Reading the interface of a minibinder against a YbjN domain protein

A phenylalanine on a beta strand is the landmark of this site, offering a flat, nonpolar ring among polar and charged loops. The target is a YbjN domain-containing protein from Corynebacterium, and the binder is a 70-residue protein with three helices. Every structure here is predicted, and each effect reflects a computed assessment of the interface rather than a measurement.

Target sequence: MQPATQERIEAALDALELQYFRSSEDGLTRTAFPSIMCFFEVKDIGFKITSQWLGTAKMNADKSNLRLSINELNRSLPLVRAHPIQREDGALVALFEAPFFSSDGFSDEQLQSMLQFYFSIMHYAVEALDENFAHLKDKHPYKQEKEQ

Starting binder: KPMTFDEMAAFAMQVIEEVAEEDDDDDDDPGGLTEDTFEKALEKIREKHGEQLASLFRVFFIELYEILRR

A model of the two together, with the target as the first chain:
């Protein structure tokens, strides 16, 4: 059993045959699936996985409905905490977090199993959000200027 | 097989160049061609390497766009 490190988390992603990159903004490892981005933070006694669903609520009715759905997910998800996050422009996004702590460290098999468990939960959460909020997913990061 | 950050950046550049070559008859159409180029690039990646890598490149492109936009 050894401490979690960025390199060991990346090795676990490699073992799961998942692609990833390190962000130029914060150096953190990122991976992704349809409609969701995940990143990993190493902590003193473990690591934390954070994910952002790739939809954005801008209209007040959408914000209210998304907050309600995030609350429902938060009540039903095992070990994962769901948050509504309001950006500076007033838009609302959904964030998911789970800490994984072990004072004795982790085996490589444990790291792989923890990642698979977390990703299974994320696929469930994303399916729930996509089903009700497909209209909130941005298609193109380049398409936002012509709203006049 | 896993790709490093540098390999991702190089691959992204290659795919964008391929898409641009397919559409080099039109230039100076800001916004619209960028939108189409983005989705064509993601589709090429999905066909060659699968859905997970295409999803990763969507996140990579979003990060790059935000940096350039400032």
């Amino acid at each position: 059993m050894q401490p979690a490190t960025q390199e060991r988390i990346e090795a676990a992603l490699d073992a799961l045959e998942l692609q990833y990159f390190r962000s130029s903004e914060d150096g953190l490892t990122r991976t992704a699936f349809p409609s969701i981005m995940c990143f990993f933070e190493v902590k003193d006694i473990g690591f934390k996985i954070t994910s952002q669903w790739l939809g954005t609520a801008k209209m007040n009715a959408d914000k209210s409905n998304l907050r309600l759905s995030i609350n429902e997910l938060n009540r039903s998800l095992p070990l994962v905490r769901a948050h509504p996050i309001q950006r500076e422009d007033g838009a609302l996004v959904a964030l998911f977090e789970a800490p994984f702590f072990s004072s004795d460290g982790f085996s490589d098999e444990q790291l792989q199993s923890m990642l698979q468990f977390y990703f299974s939960i994320m696929h469930y959460a994303v399916e729930a959000l996509d089903e009700n909020f497909a209209h909130l997913k941005d298609k193109h990061p380049y398409k936002q200027e012509k709203e006049q | 097989k896993p790709m490093t950050f540098d390999e991702m950046a190089a691959f992204a550049m290659q795919v964008i160049e391929e898409v641009a070559e397919e559409d080099d008859d039109d230039d100076d159409d800001p916004g619209g061609l960028t939108e189409d180029t983005f989705e064509k690039a993601l589709e090429k990646i999905r066909e060659k390497h699968g859905e997970q890598l295409a999803s990763l490149f969507r996140v990579f492109f979003i990060e790059l766009y935000e940096i350039l936009r400032r």

The binder's third helix makes most of the starting contacts. Its Leu56, Val59 and Phe60 gather around the landmark, target Phe21, while the second helix meets the target loop running from Lys139 to Glu145. Each mutant is made from and compared with the working design, the best so far. Swaps always refer to binder positions.

What happens when F5R, S55M and R58E come together? Binder Phe5 grazes target Phe21 and Arg22, Ser55 nestles against target Ala32, Phe33 and Pro34, and Arg58 hydrogen-bonds to the backbone of target Lys139. The mutant is strongly disfavored by the calculation, which finds no reliable placement for it. Methionine may be too large for the serine's niche, but either charge change could also be responsible.

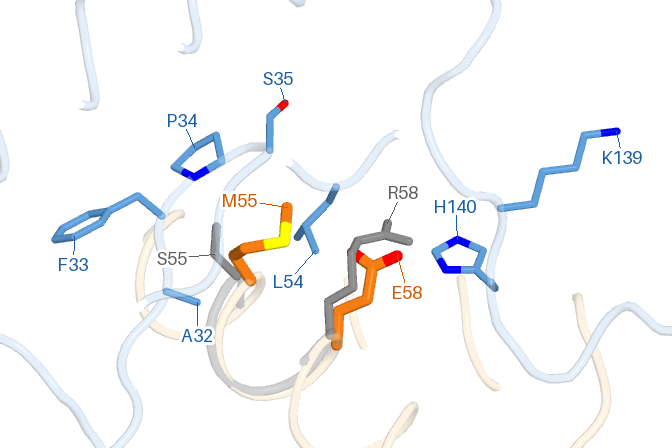
S55M and R58E near target Ala32 to Ser35 and Lys139, with old side chains gray, new ones orange and target residues blue. The close-ups each come from a single predicted structure, whose polar contacts are dashed; a bond that most other predictions lack is treated as absent in the text.

Does E66R matter, given that Glu66 on the binder's third helix has no lasting target contact? The calculation rates it about level with the working design. The arginine forms a salt bridge with target Glu25, while binder Arg58 loses its bond to target Lys139, so gain and loss may cancel. The swap is not kept.

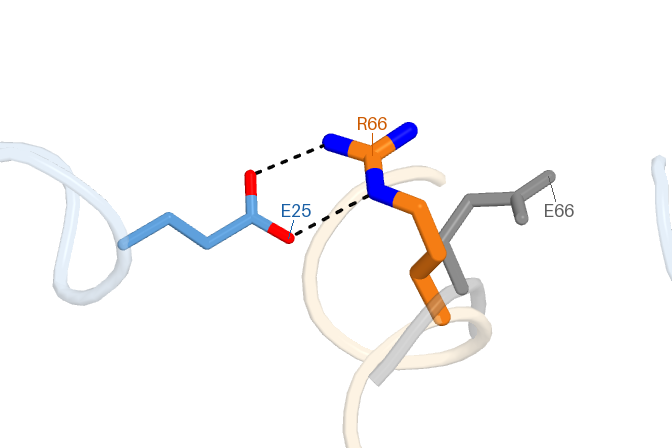
E66R beside target Glu25.

How do E35D, E51M and E63T fare as a set? Binder Glu35 engages target His140 and Lys143, and Glu51 rests on target Pro34. Binder Glu63 hydrogen-bonds to target Ser23 and Ser24 and forms a salt bridge with target Arg30. The calculation heavily disfavors the set and yields no trustworthy bound structure. Threonine lacks the reach and charge of Glu63, a plausible cause, though this mutant cannot separate the three swaps.

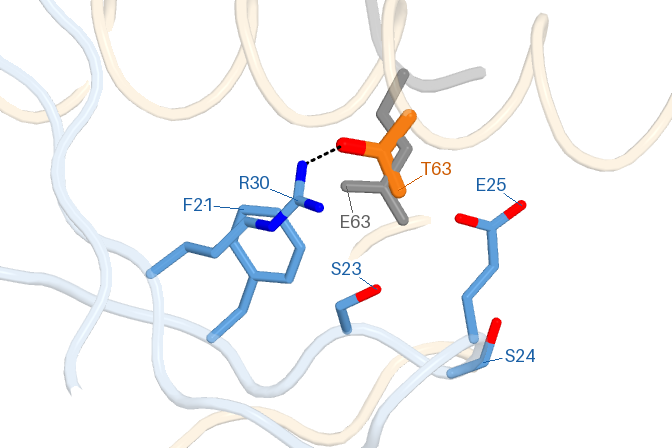
E63T with target Ser23, Ser24 and Arg30.

What does R58Y do in place of the arginine that bonds to the backbone of target Lys139? It is neither favored nor disfavored, and arginine stays. The tyrosine lies against target Leu54 and hydrogen-bonds to the backbone of target Asp138, apparently an even trade in this setting.

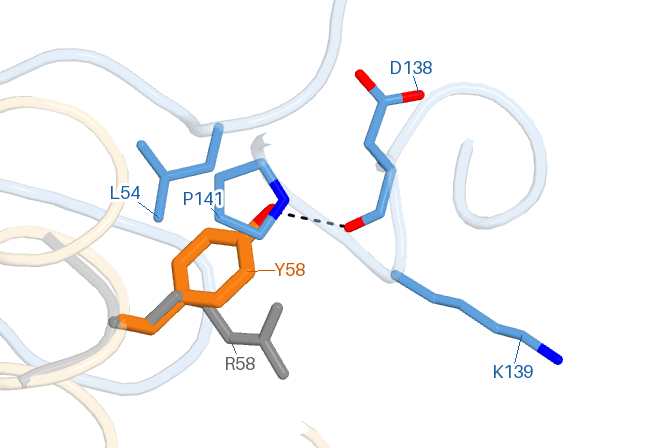
R58Y among target Leu54, Asp138, Lys139 and Pro141.

Is the binder's first residue sensitive to K1G, which removes a lysine that brushes target Gln19? The calculation registers little difference, so the swap is dropped. Glycine only skims target Asp14, suggesting that this chain end contributes little in either form.

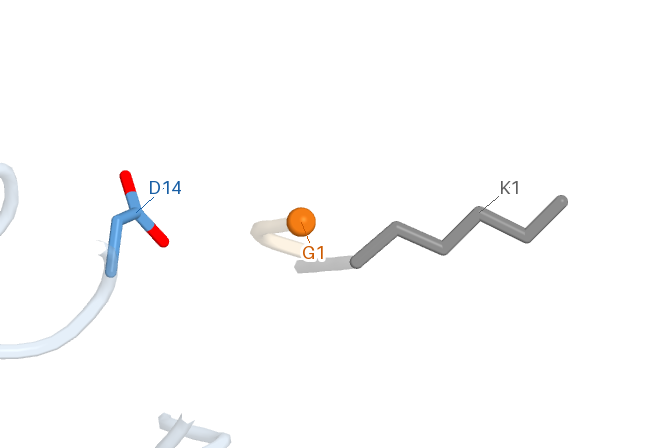
K1G near target Asp14, with the old binder overlaid on the new pose.

What follows from E63F, which puts a ring where glutamate bonds to target Ser23, Ser24 and Arg30? This mutant is disfavored by the calculation. The phenylalanine settles against target Phe21 and Arg30, but its side chain can supply neither the hydrogen bonds nor the salt bridge. The new packing probably repays only part of that loss.

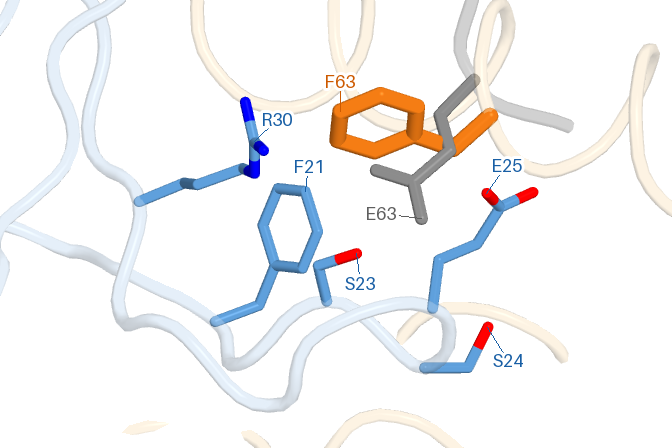
E63F with target Phe21, Ser23, Ser24 and Arg30.

How does M3K play out in the binder's opening loop, where methionine makes only glancing contact with target Tyr20? The calculation favors it, and it joins the working design. The backbone of Lys3 now hydrogen-bonds to the backbone of target Arg22. Since that bond does not use the side chain, lysine may act indirectly, helping the loop settle along the target strand.

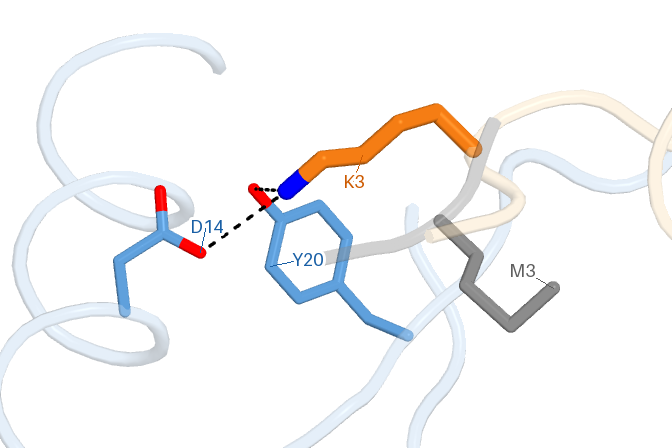
M3K near target Asp14 and Tyr20, with the old binder overlaid on the new pose.

What if E63G removes the glutamate side chain, which bonds to target Ser23, Ser24 and Arg30 but also sits near the like charge of target Glu25? The mutant is disfavored by a wide margin. Glycine holds no steady contact, and any relief from repulsion seems far outweighed by the lost bonds. Unlike phenylalanine, it offers no substitute packing, and it may also loosen the helix.

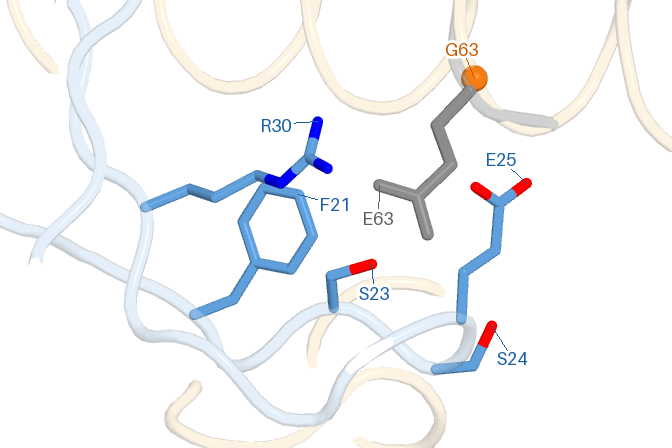
E63G with target Ser23, Ser24, Glu25 and Arg30.

Where do E39D, Y65M and R69N lead? Binder Glu39 hydrogen-bonds to target His140, Tyr65 leans on target Pro141, and Arg69 has no regular partner. The result is essentially unchanged, and the set is not adopted. Aspartate keeps the histidine bond, methionine shifts to target Tyr142, and asparagine remains free. Although binder Phe5 gains contact with target Phe21, the swaps seem mostly to exchange like for like.

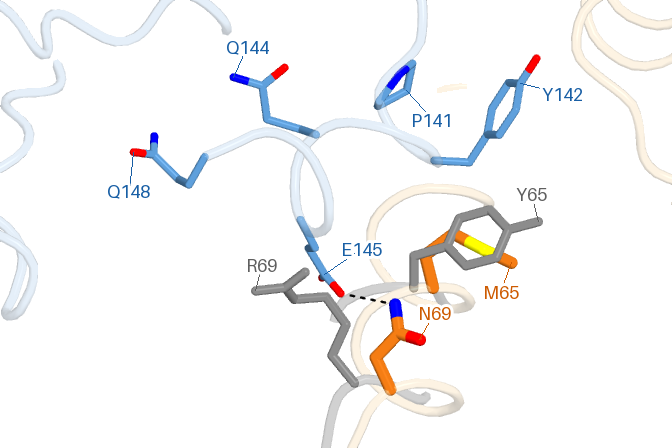
Y65M and R69N near target Pro141, Tyr142 and Gln144.

What comes of replacing three aromatic residues through F5Q, F38V and Y65Q? The old rings touch target Ser24, Tyr142 and Pro141, respectively. The calculation shows no clear preference, and the working design stands. Binder Gln5 and Val38 keep the same partners and Gln65 moves to target Tyr142, while binder Val59 and Glu63 shed some contacts. At this stage, none of the three positions appears to require a ring.

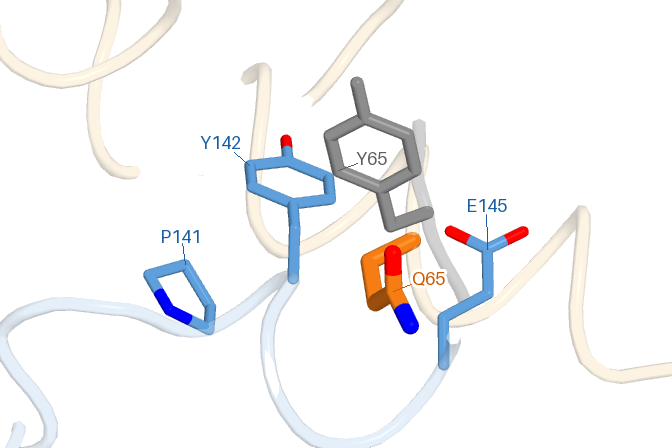
Y65Q near target Pro141, Tyr142 and Glu145.

What does E35D do alone, shortening a second-helix residue that touches target His140, pairs with target Lys143 and makes a backbone hydrogen bond with target Tyr142? It comes out about even and is left behind. Aspartate preserves all these interactions, so length seems unimportant here. That points toward E51M or E63T in the earlier triple mutant, although the working design has since changed.

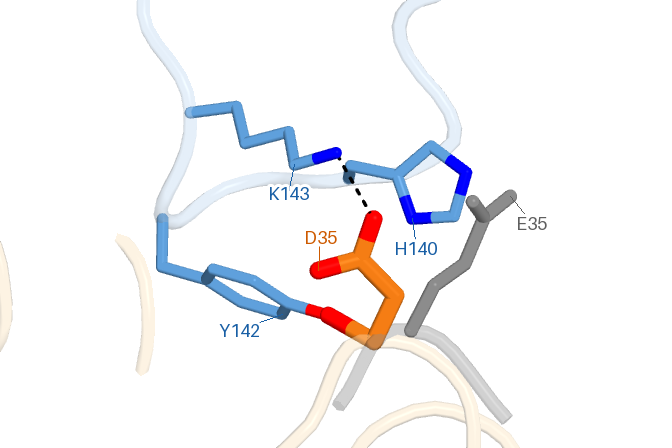
E35D with target His140, Tyr142 and Lys143.

How does the interface respond to L33Y, F38H and R70L? Binder Leu33, in a loop, grazes target Tyr142, Phe38 presses on that same ring, and the terminal Arg70 forms a salt bridge with target Glu25. The calculation disfavors the combination. Histidine keeps the ring contact, but binder Tyr33 and Leu70 find no stable partners, and the backbone bond from Lys3 to target Arg22 disappears. Losing that bond and the salt bridge may explain the result, though no single swap can be blamed.

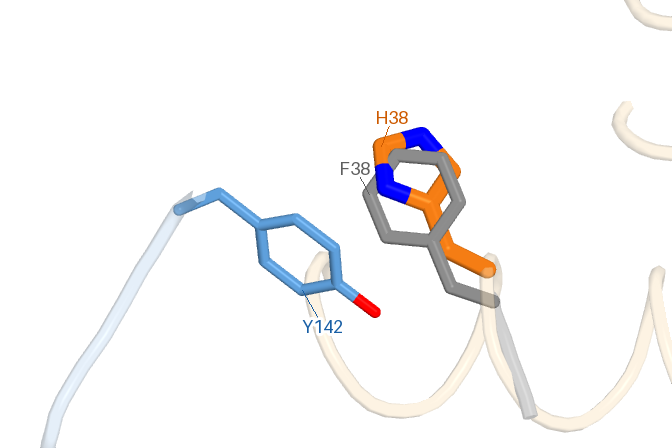
F38H beside target Tyr142.

What happens when E35N accompanies Y65M and R69N? Binder Glu35 contacts target His140, Tyr142 and Lys143, Tyr65 rests on target Pro141, and Arg69 is unengaged. This mutant is favored by the calculation, and all three swaps enter the working design alongside M3K.

Binder Asn35 gives up the salt bridge and lies against target His140 and Tyr142. Binder Met65 spans target Tyr142 and Gln144, and Asn69 hydrogen-bonds to the backbone of target Lys143. Binder Glu39 and Phe61 also reach target Tyr142, and Leu33 gains a backbone hydrogen bond with target Gln144. A closer fit around the whole loop is the likely benefit. Y65M and R69N made no difference alongside E39D, so the effect may depend on the combination.

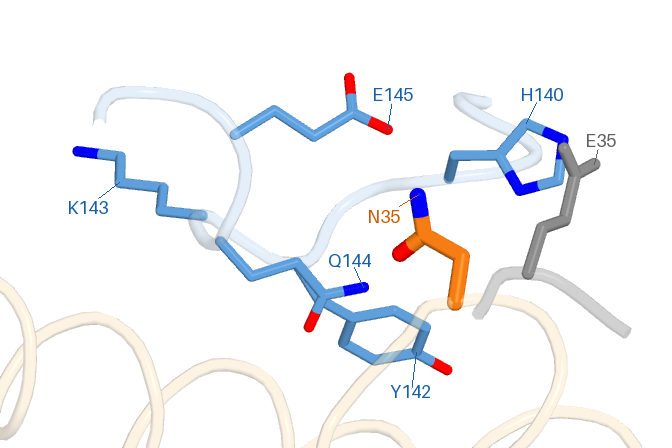
E35N with target His140, Tyr142, Lys143 and Gln144.

What is the effect of I62Q, at a third-helix isoleucine that sits against target Pro141 and Tyr142? The swap is disfavored. Glutamine keeps only the proline contact, and binder Asn69 loses its bond to target Lys143. A branched, nonpolar side chain probably suits these two rings better than a flexible amide does.

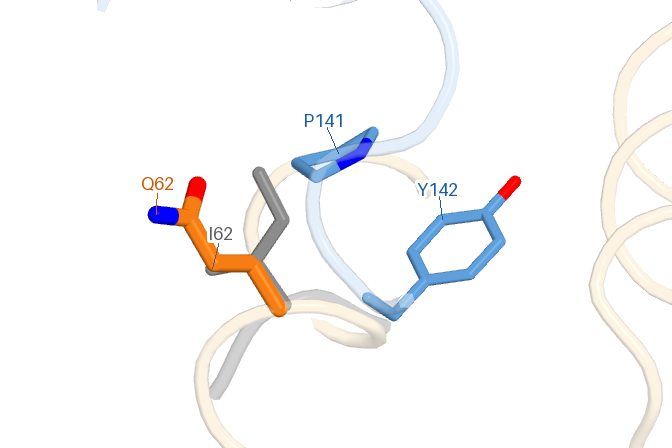
I62Q beside target Pro141 and Tyr142.

Does T34S change anything at a binder loop threonine that lightly touches target Gln144? The calculation is indifferent, and threonine stays. Serine makes the same faint contact, so the missing methyl group appears to do little at the interface.

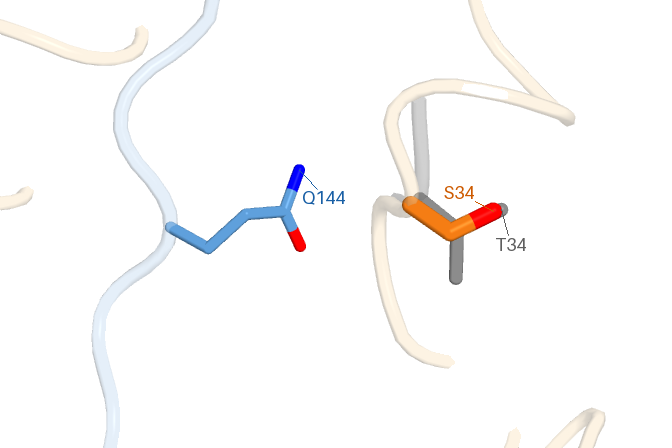
T34S near target Gln144.

How do L53M and F60A behave together with I62Q? Binder Leu53 lies on target Gln19, Phe60 on target Phe21, and Ile62 on target Pro141 and Tyr142. The calculation strongly disfavors this mutant. Methionine and alanine keep their partners, but glutamine again loses the tyrosine, and the hydrogen bonds from binder Leu33, Glu39 and Asn69 to the target loop vanish. The drop exceeds that of I62Q alone, which implicates the added swaps. Alanine covering less of target Phe21 is one plausible reason, though L53M may contribute.

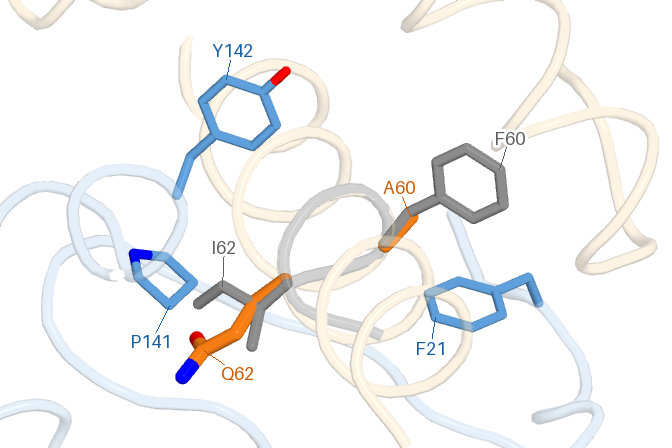
I62Q and F60A with target Phe21, Pro141 and Tyr142.

What does R58Y do in the present working design, where the arginine only skirts target Lys139, Pro141 and Tyr142? This time it is disfavored by the calculation. Tyrosine again reaches target Leu54 and Asp138, and it also meets target Pro141. However, binder Glu39 and Ile62 let go of target Tyr142, and Leu33 loses its bond with target Gln144. The ring seems to disturb a loop arrangement that the starting design lacked, which would explain why the same swap was harmless there.

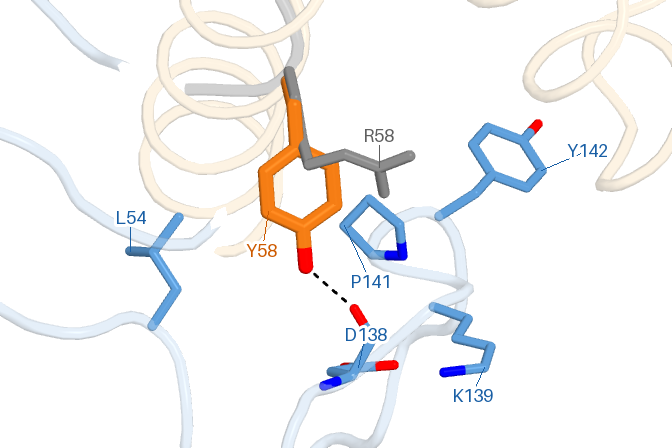
R58Y among target Leu54, Asp138, Pro141 and Tyr142.

What results from P2V, F5S and N69K? Binder Pro2 brushes target Gln19 and Tyr20, Phe5 lies against target Phe21 and Ser24, and Asn69 bonds to the backbone of target Lys143. The set is sharply disfavored. Valine makes little contact, and serine gains hydrogen bonds to the backbone of target Arg22 and Ser24. Lysine finds no steady partner, and binder Phe38 and Glu39 both lose target Tyr142. A looser hold on that loop may outweigh the new bonds, but the swaps' separate effects are unknown.

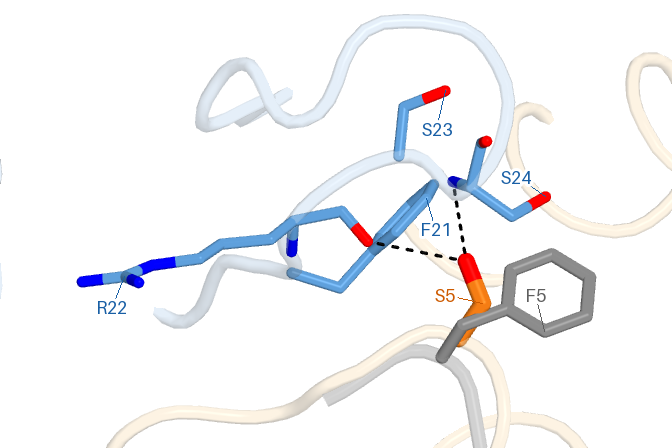
F5S beside target Phe21, Arg22, Ser23 and Ser24.

The best design overall carries M3K, E35N, Y65M and R69N. The calculation strongly favors it over the start and predicts its interface with confidence. In that model, binder Lys3 also forms a salt bridge with target Asp14 and a hydrogen bond with target Tyr20, which may further explain why lysine suits the position.

Final binder: KPKTFDEMAAFAMQVIEEVAEEDDDDDDDPGGLTNDTFEKALEKIREKHGEQLASLFRVFFIELMEILNR

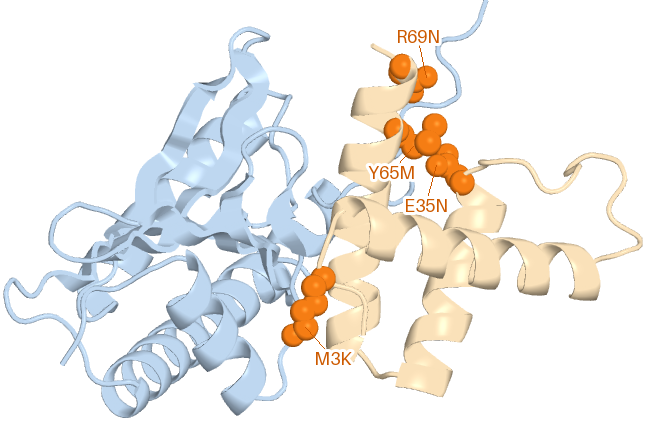
The final complex, with the target pale blue, the binder pale orange and side chains that differ from the start as orange spheres.

The predictions favor a binder whose third helix joins the target's strand surface to the loop around target Tyr142. The clearest preferences are glutamate at binder position 63, reaching target Ser23, Ser24 and Arg30, and a nonpolar side chain such as isoleucine at 62, against target Pro141 and Tyr142. Binder Met8, Leu56 and Phe60 cover target Phe21, Gln52 supplies hydrogen bonds, and the small Ser55 fits against target Ala32 to Pro34, though none of these is tested alone.

Around that core, the predictions favor lysine at binder position 3 and the combination of Asn35, Met65 and Asn69, while tolerating the swaps tried at positions 1, 34 and 66. They argue against removing the acid at 63, putting a polar amide at 62, or placing tyrosine at 58 once the target loop is closely held. In these models, new contacts elsewhere do not make up for loosening the established fit around target Tyr142.